# Reading an antibody interface, one mutant at a time

The target is a DUF4224 domain-containing protein from Xanthomonadaceae: MSDLCLSRDELRDLTGTPIRARQLQFLLRNGIRHYIDLNGRPVVMRSTVTGTPQADAGAAPAWKSNKVA

The starting antibody Fv, numbered sequentially along each chain, is: VH: QVQLVQSGAEVKKPGASVKVSCKASGYISARSRINWMRQAPGQGLEWMGWILILNSEATYADKFQGRVTFTLDTSISTAYMELSRLRSDDTAVYYCARKKDGLNDGLALDIWGQGTLVTVSS VL: DVVMTQSPLSLPVTLGQPASISCRSSQSLVEDDGDIQLHWYLQKPGQSPQLLIYEGSNRFSGVPDRFSGSGSGTDFTLKISRVEAEDVGVYYCMQHNEVPRTFGQGTKLEIK

In silico complex, binder last:
């Protein structure tokens, strides 16, 4: 259940702010689909802002890994 | 594991521009931001702004608005800071920094580049 | 802008003795969920800053337990229970409740 939505820390990372009203302004400004929970906190589904961990066409953008096995 | 490696020191004349690179090794989430700070000799740290990897949205501290530009090249995992119309008081060590993915440490900056000295002298 | 004020700015300490650094903010750093948006960094001579304490009181991974953070609202303290030679450097508090992110002036700790 928690994996369906961004965690509180992940939402702070995405929006750059811990302040709920400013998180909402970020989501609205960027057209990011979201919901509001009973405590007034924005909720963003993980699928809205990220794809699968493997690189498929249309996956959420991320920097390429430089890992060396 | 994750490192931020910055470009080397630069010497510039007043009025010129400088572009500092910050290359990430390892995975970086699109939700991450690259922060830029500077530190003039013998002085404290100053936040210049940040850029979100997801959409390249940059935020600049008012002091630098109009003179600084943050960009990304996602194909080589590199962020850039370009500061124009350099003045002697822009002489500083410039740092990039970010929050490590997957750590529950708030928005704390736990990964810093090694710093890039930019000297502006006439 | 949130103003961060550190005291003292210079802190000579005898090896093995305690040290205490104060940081005050011009507005509350407690956000909507009750978390404290105040972090402490150490910049050792010739090095980049490194994170010590996040969210007021949580030690970052690898930080010795002689370091502790406390405070809430606008008044915060970093304590070192027994100063060691490796603790020399400049300590900064930083807030990230508001944009622009702001640092304290720094506290230079040295062994006298």
């Amino acid at each position: 259940m928690s994996d369906l939505c961004l965690s509180r820390d992940e939402l702070r990372d995405l929006t750059g702010t811990p302040i709920r009203a400013r998180q909402l302004q970020f989501l609205l400004r960027n057209g990011i689909r979201h919901y509001i929970d009973l405590n007034g906190r924005p909720v963003v589904m993980r699928s809205t802002v990220t794809g699968t961990p493997q690189a498929d066409a249309g996956a959420a953008p991320a920097w390429k890994s430089n890992k060396v096995a | 594991q994750v490192q931020l490696v910055q470009s080397g020191a630069e010497v510039k004349k007043p009025g010129a521009s400088v572009k500092v690179s910050c290359k990430a090794s390892g995975y970086i989430s699109a939700r991450s931001r690259i922060n830029w700070m500077r530190q003039a000799p013998g002085q404290g740290l100053e936040w210049m702004g940040w850029i979100l990897i997801l959409n390249s949205e940059a935020t600049y501290a008012d002091k630098f608005q109009g003179r600084v530009t943050f960009t990304l090249d996602t194909s080589i995992s590199t962020a850039y800071m370009e500061l124009s119309r350099l003045r002697s008081d822009d002489t500083a060590v410039y740092y990039c920094a970010r929050k490590k993915d997957g750590l529950n440490d708030g928005l704390a900056l736990d990964i810093w580049g090694q710093g890039t000295l930019v000297t502006v002298s006439s | 802008d949130v103003v961060m004020t550190q005291s003292p700015l210079s802190l000579p300490v005898t090896l093995g003795q305690p040290a205490s650094i104060s940081c005050r903010s011009s507005q509350s750093l407690v956000e909507d969920d009750g978390d404290i948006q105040l972090h402490w960094y150490l910049q050792k001579p010739g090095q980049s800053p490194q994170l010590l304490i996040y969210e007021g009181s949580n030690r970052f991974s690898g930080v010795p337990d002689r370091f502790s953070g406390s405070g809430s609202g606008t008044d915060f303290t970093l304590k070192i229970s027994r100063v060691e030679a490796e603790d020399v450097g400049v300590y900064y508090c930083m807030q990230h409740n508001e944009v622009p992110r702001t640092f304290g002036q720094g506290t230079k700790l040295e062994i006298k």

All structures and outcomes here are computed predictions, not laboratory measurements.

## The light chain and the target loop around Pro18

The first mutant is light-chain Asn97→Leu, in CDR-L3, where the asparagine only grazes target Thr17, Pro18, Ile19 and Arg22. Predicted affinity increases. Leucine settles against target Ile19, and this nonpolar pairing probably explains the gain, although heavy-chain Ile34 and Leu72 lose contact with target Trp63 and light-chain Asp33 loses its salt bridge to target Arg12. This mutant becomes the parent, the best design so far, on which further changes are made and judged.

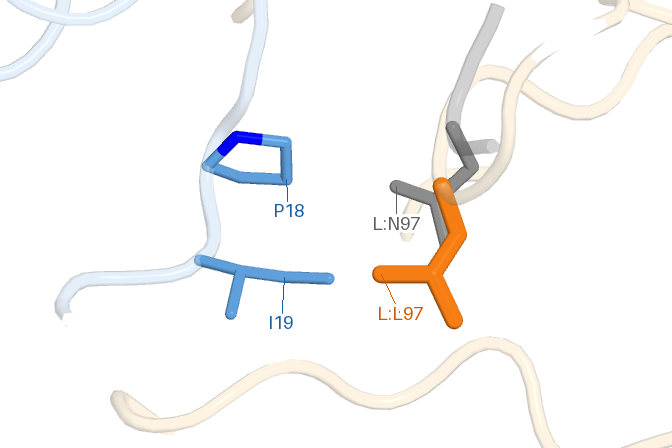
Light-chain Asn97→Leu beside target Pro18 and Ile19, with the old side chain gray, the new one orange and target residues blue. Dashes in these pictures mark polar contacts in a single prediction; a bond that most other predictions lack is treated as absent in the text.

Next comes light-chain Glu31→Asp + His96→Thr. The glutamate, in CDR-L1, forms a salt bridge with target Arg12 and rests on target Pro18, which the histidine brushes. Predicted binding is improved, and both changes enter the parent. The new residues keep the same contacts, while heavy-chain Leu107 reaches target Pro18 and light-chain Asp33 regains target Arg12. Smaller side chains may allow a closer fit, but neither change can be credited alone.

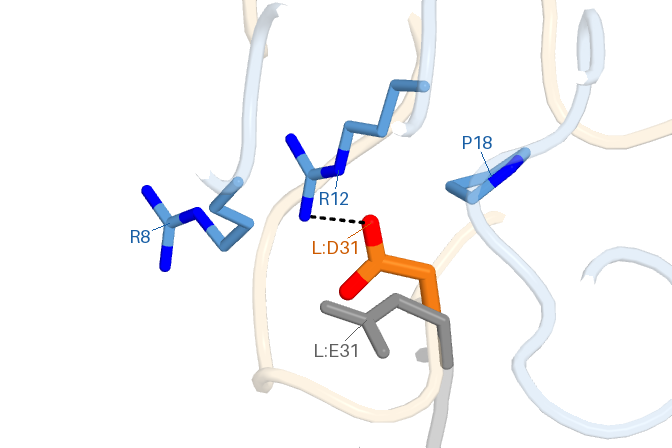
Light-chain Glu31→Asp with target Arg8, Arg12 and Pro18.

## The heavy-chain loops, target Trp63 and the first helix

Heavy-chain Ile28→Leu alters a CDR-H1 residue that lies against target Trp63. Predicted binding is unchanged, so the parent stays. The pose shifts and leucine finds no lasting partner, suggesting that the isoleucine contact contributes little.

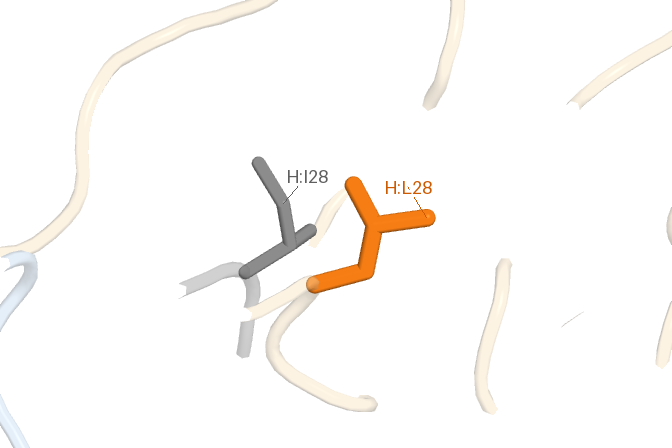
Heavy-chain Ile28→Leu, with the old binder laid onto the new pose.

A broader mutant combines heavy-chain Ile28→Thr + Arg31→Ile + Asn104→Ser + Asp105→Ile. Ile28 touches target Trp63. Arg31 lies against target Leu6, Glu10 and Leu14, forming a salt bridge with the glutamate but sitting near the like charge of target Arg46. In CDR-H3, Asn104 grazes target Asp9 and Asp105 has no stable partner. Predicted affinity rises, making this the new parent.

Heavy-chain Thr28 contacts target Trp63 and adds a hydrogen bond between their backbones. Heavy-chain Ile31 meets target Glu10, Leu14 and Val49, while both new CDR-H3 residues skim target Asp9. Isoleucine at 31 plausibly suits a largely nonpolar patch and relieves repulsion, but the gain belongs to the whole set.

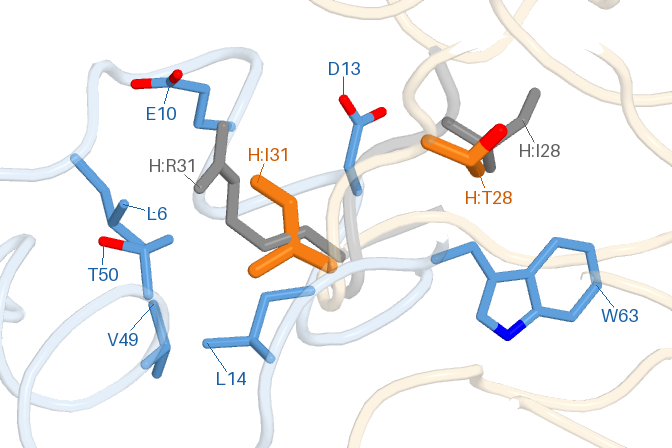
Heavy-chain Arg31→Ile + Ile28→Thr among target residues including Glu10, Leu14, Val49 and Trp63.

In heavy-chain Arg33→Glu + Gly106→His, the original arginine hydrogen-bonds to the backbone of target Asp13 and Leu14, and the glycine lightly touches target Asp9 and Asp13. Predicted affinity falls sharply. The model cannot place this antibody reliably, so there are no new contacts to read. Glutamate cannot donate hydrogen bonds to backbone carbonyls, and histidine may crowd the helix; either could be responsible.

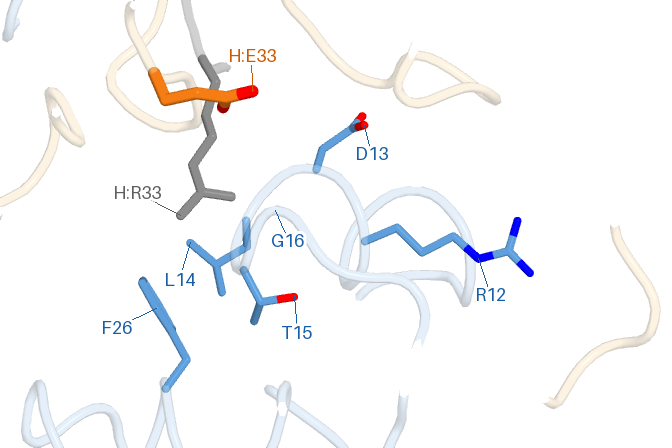
Heavy-chain Arg33→Glu with target Arg12 through Gly16 and Phe26.

## CDR-L1 and the target's arginines

Light-chain Gln37→Ser shortens a side chain resting on target Pro18. Predicted affinity holds level, and the change is not kept. Serine only brushes the proline, and heavy-chain Leu107 loses it too. New contacts, including a hydrogen bond from heavy-chain Ser104 to target Asp9, may compensate.

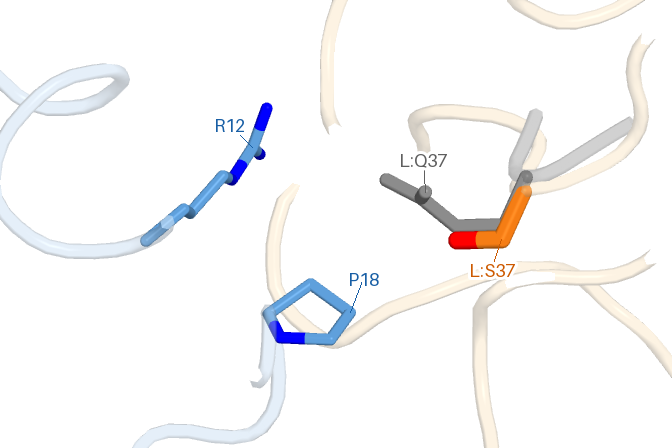
Light-chain Gln37→Ser near target Arg12 and Pro18.

Light-chain Asp35→Arg + Arg101→Tyr replaces an aspartate paired with target Arg8 and Arg12, and an arginine hydrogen-bonded to the backbone of target Gly16. By the model, this mutant is less likely to bind than the parent. Tyrosine preserves the backbone bond. The new arginine pairs with target Asp9 but presses against target Arg12, which also loses its salt bridge to light-chain Glu55. Positive charge beside a basic patch is the likelier cause, though it is not tested alone.

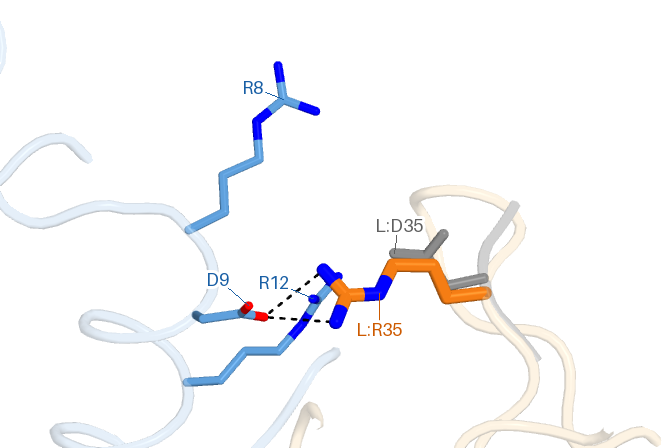
Light-chain Asp35→Arg with target Arg8, Asp9 and Arg12.

Light-chain Asp32→Lys reverses the charge of a residue that leans on target Arg20 and hydrogen-bonds to its backbone. Predicted binding is about the same, and the parent stands. Lysine makes no persistent contact, while heavy-chain Glu57 gains a hydrogen bond to target Asn30. Apparently not every acid in this loop is needed.

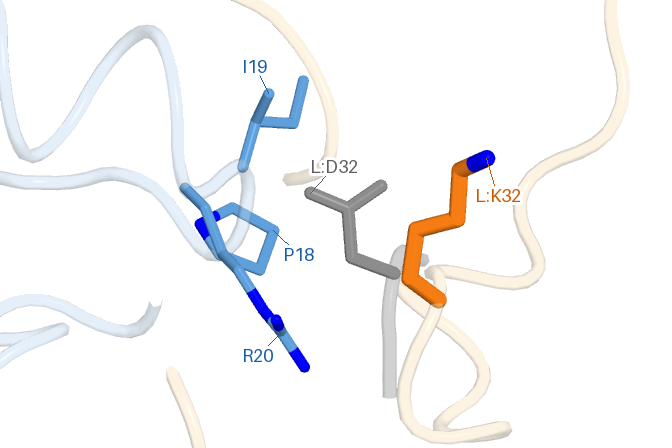
Light-chain Asp32→Lys beside target Pro18, Ile19 and Arg20.

## Around the rim of the interface

Heavy-chain Ala30→Pro + Ser104→Asn involves marginal contacts: the alanine with target Val49 and Ala62, the serine with target Asp9. Predicted affinity is similar, so neither change is retained. Proline skims target Val49 and Thr50, and asparagine still grazes target Asp9, now hydrogen-bonded to the backbone of heavy-chain Gly106. Both side chains seem too peripheral to matter much.

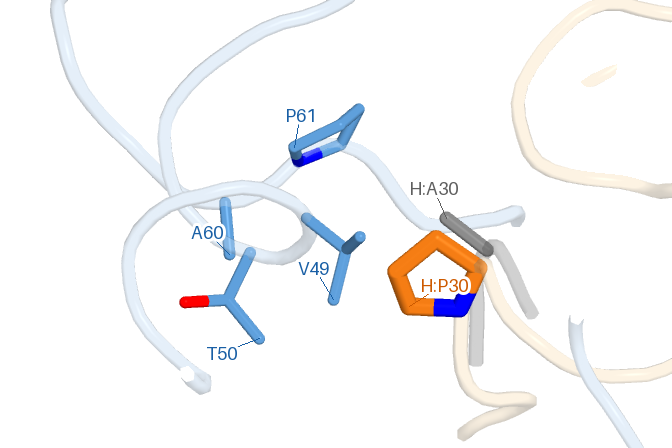
Heavy-chain Ala30→Pro with target Val49, Thr50, Ala60 and Pro61.

The next mutant joins heavy-chain Ile53→Val with light-chain Asp35→Asn + Gln37→Tyr + Leu97→Ala. On the target, the isoleucine touches Trp63, the aspartate pairs with Arg8 and Arg12, the glutamine meets Pro18 and the leucine covers Ile19. Predicted affinity decreases. Valine keeps target Trp63 and tyrosine lies against target Arg12 and Pro18, but asparagine forms no salt bridges and alanine hardly reaches target Ile19. Lost charge pairing and lost nonpolar contact may both contribute.

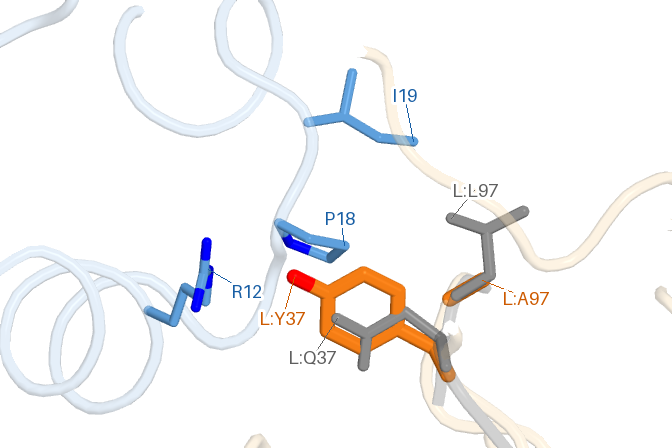
Light-chain Leu97→Ala + Gln37→Tyr with target Arg12, Pro18 and Ile19.

Now consider heavy-chain Lys100→Arg + Ser104→Gly with light-chain Thr96→Ser + Glu98→Gln. The lysine has no regular partner, the serine and threonine graze target Asp9 and Pro18 respectively, and the glutamate forms a salt bridge with target Arg22. Predicted binding is unchanged, as is the parent. Glutamine hydrogen-bonds to the same arginine, perhaps an adequate substitute, and the other new residues remain peripheral.

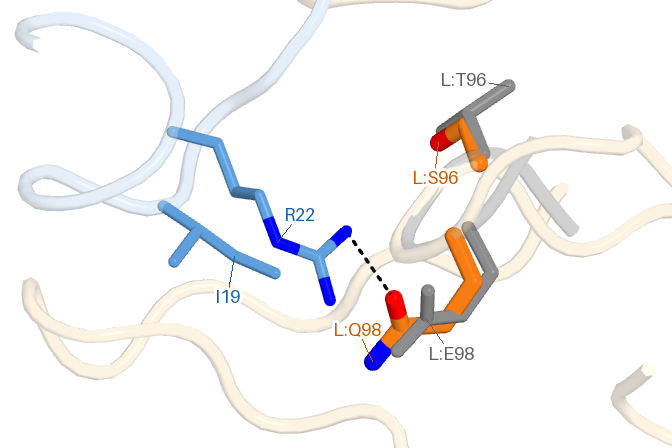
Light-chain Glu98→Gln + Thr96→Ser with target Ile19 and Arg22.

Heavy-chain Asp101→Tyr + Ser104→Glu replaces an aspartate without a stable partner and the serine beside target Asp9. The mutant is about as likely to bind, by the model, and is set aside. Tyrosine lies against target Glu10 and hydrogen-bonds to it, glutamate only brushes target Asp9, and heavy-chain Lys99 and Gly106 gain polar contacts with that aspartate. These added contacts do not explain the flat result.

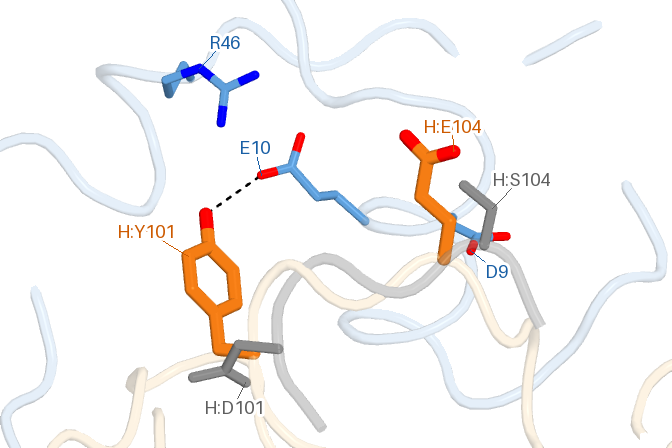
Heavy-chain Asp101→Tyr + Ser104→Glu with target Asp9, Glu10 and Arg46.

## Both chains along target Arg12 to Ile19

Heavy-chain Leu52→Phe + Leu54→Val comes together with light-chain Asp31→Phe + Leu97→Phe. Heavy-chain Leu52 touches target Phe26, while Leu54 skims nonpolar target residues including Leu14 and Val49. Light-chain Asp31 holds target Arg12 and Pro18, and Leu97 holds target Ile19. Predicted affinity is much lower.

All the phenylalanines find nonpolar partners, but light-chain position 31 loses its salt bridge and the valine makes no lasting contact. Heavy-chain Ile31 also leaves target Glu10 and Val49, and heavy-chain Asn55 leaves target Asn30. Added bulk may disturb the fit and compound the lost charge.

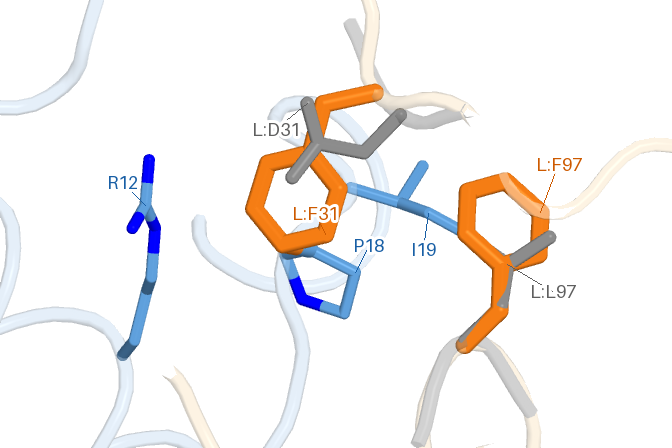
Light-chain Leu97→Phe + Asp31→Phe with target Arg12, Pro18 and Ile19.

Another mutant pairs heavy-chain Ile31→Leu + Arg33→Ser with light-chain Asp31→Ser + Arg101→Trp. The isoleucine touches target Glu10, Leu14 and Val49, the aspartate pairs with target Arg12, and the arginines bond to the target backbone at Asp13, Leu14 and Gly16. Predicted binding is greatly reduced. Leucine keeps its patch and adds target Leu6, but the serines and tryptophan give up the salt bridge and backbone bonds. Nonpolar contact seems a poor substitute for these polar anchors.

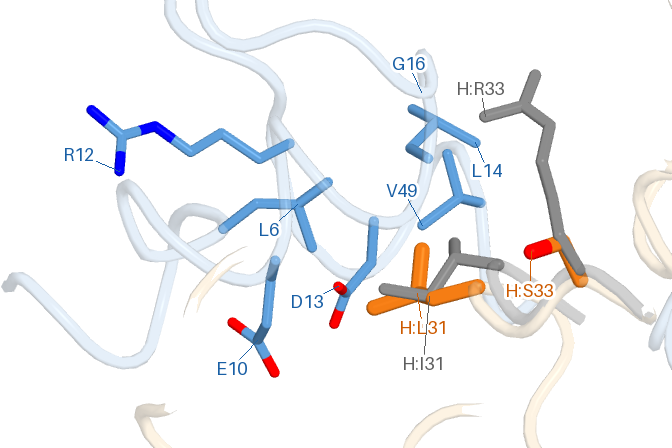
Heavy-chain Ile31→Leu + Arg33→Ser among target residues including Leu6, Glu10, Asp13, Leu14 and Val49.

## From the Trp63 pocket across to target Pro18

Heavy-chain Ile53→Leu + light-chain Asp35→Glu alters a contact with target Trp63 and the salt bridges to target Arg8 and Arg12. Predicted affinity stays level, and the parent is retained. Leucine still meets the tryptophan, and glutamate pairs with target Arg12 alone. Preserving the chemical character of each site appears sufficient.

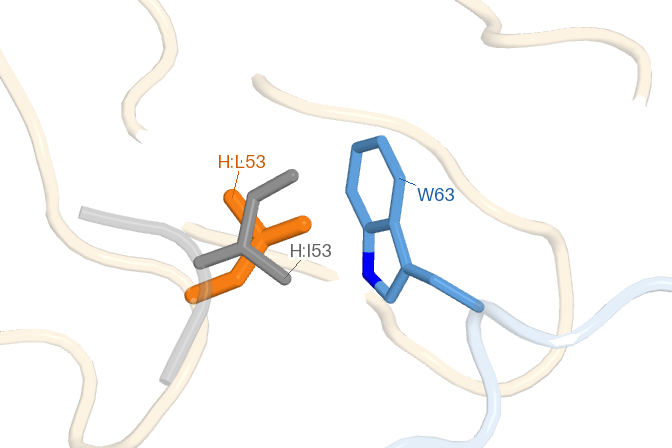
Heavy-chain Ile53→Leu beside target Trp63.

Heavy-chain Thr28→Ile restores the starting residue where threonine touches target Trp63 and shares a backbone hydrogen bond with it. Predicted binding is unchanged, so threonine stays. Isoleucine makes neither contact, which suggests that the earlier heavy-chain gain owes more to the changes made alongside Thr28.

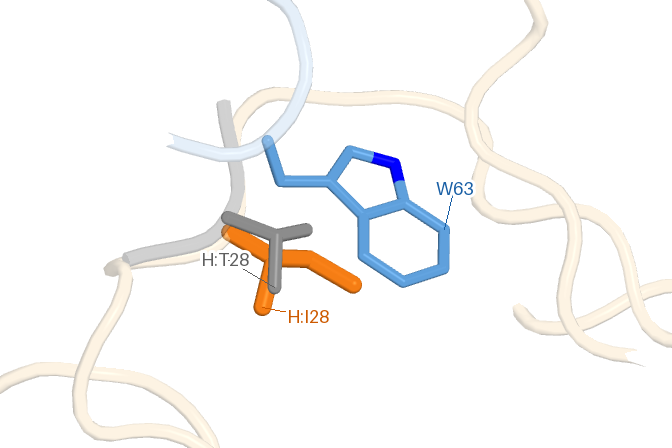
Heavy-chain Thr28→Ile beside target Trp63.

In heavy-chain Ile31→Asn + Lys99→Tyr, the isoleucine lies against target Glu10, Leu14 and Val49, and the lysine forms a salt bridge with target Asp13. Predicted affinity falls. Asparagine keeps only target Leu14, adding a backbone hydrogen bond, while tyrosine touches target Asp13 without pairing its charge. The smaller nonpolar contact, the missing salt bridge or both may be responsible.

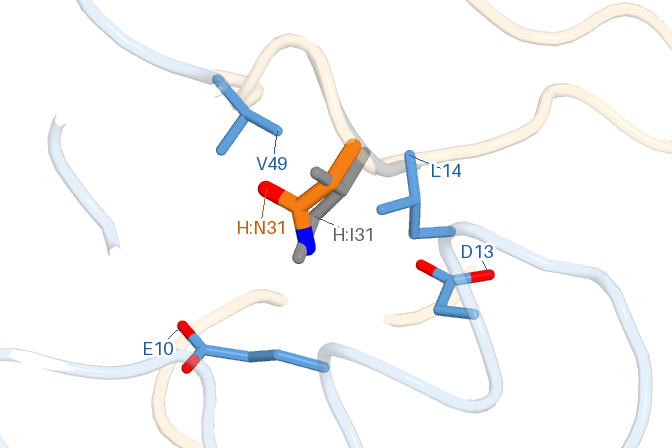
Heavy-chain Ile31→Asn with target Glu10, Asp13, Leu14 and Val49.

Light-chain Thr96→Ser removes a methyl group from a residue grazing target Pro18. Predicted affinity is much the same, and the parent remains. Serine makes the same faint contact, so the methyl probably adds little.

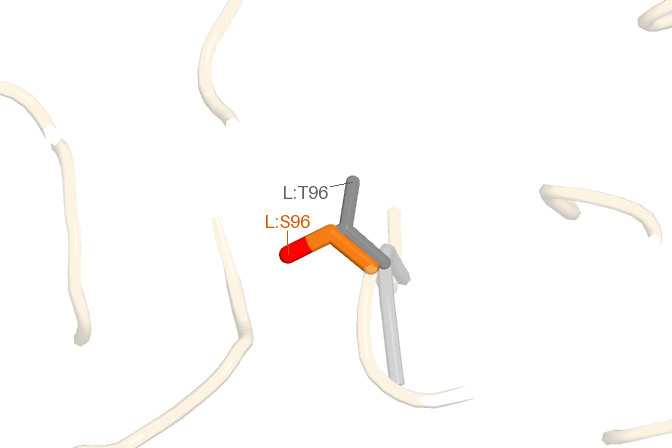
Light-chain Thr96→Ser, with no target residue close enough to draw.

## The interface as a whole

The best design carries light-chain Glu31→Asp + His96→Thr + Asn97→Leu and heavy-chain Ile28→Thr + Arg31→Ile + Asn104→Ser + Asp105→Ile. Its predicted affinity is far higher than that of the starting antibody, and its interface is modelled with confidence.

Its sequence is: VH: QVQLVQSGAEVKKPGASVKVSCKASGYTSAISRINWMRQAPGQGLEWMGWILILNSEATYADKFQGRVTFTLDTSISTAYMELSRLRSDDTAVYYCARKKDGLSIGLALDIWGQGTLVTVSS VL: DVVMTQSPLSLPVTLGQPASISCRSSQSLVDDDGDIQLHWYLQKPGQSPQLLIYEGSNRFSGVPDRFSGSGSGTDFTLKISRVEAEDVGVYYCMQTLEVPRTFGQGTKLEIK

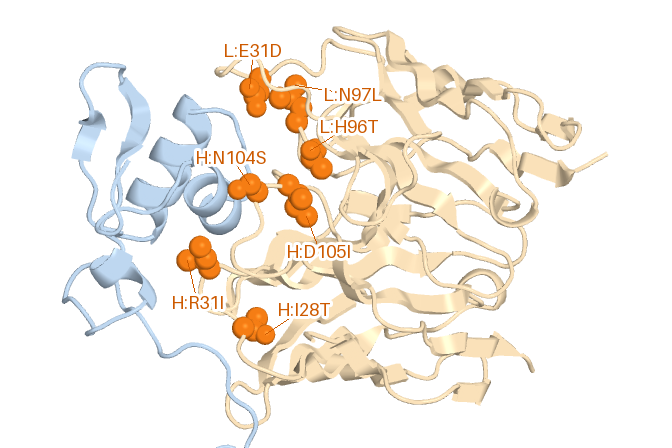
The final complex, with the target pale blue, the binder pale orange and side chains that differ from the start as orange spheres.

The predictions favor an acidic CDR-L1 facing the target's arginines, with light-chain Asp31, Asp33 and Asp35 converging on target Arg12. Glutamate is tolerated at light-chain 35, and the charges at light-chain 32 and 98 appear dispensable. They also favor heavy-chain Arg33 and light-chain Arg101 as hydrogen-bond donors to the target backbone, and heavy-chain Lys99 opposite target Asp13.

On nonpolar patches, the predictions favor medium-sized aliphatic side chains: light-chain Leu97 against target Ile19, the only gain traced to a single change, and heavy-chain Ile31 against target Leu14 and Val49. Heavy-chain Leu52 covers target Phe26, while heavy-chain Ile34, Ile53 and nearby framework residues surround target Trp63. Heavy-chain 28 and 104 accept several side chains.

The changes to avoid are removing the acid at light-chain 31 or 35, removing the positive charge at heavy-chain 33 or 99, making heavy-chain 31 polar, and making light-chain 97 much smaller or bulkier. Each accompanies lower predicted affinity, but always alongside other changes, so its individual cost remains an inference.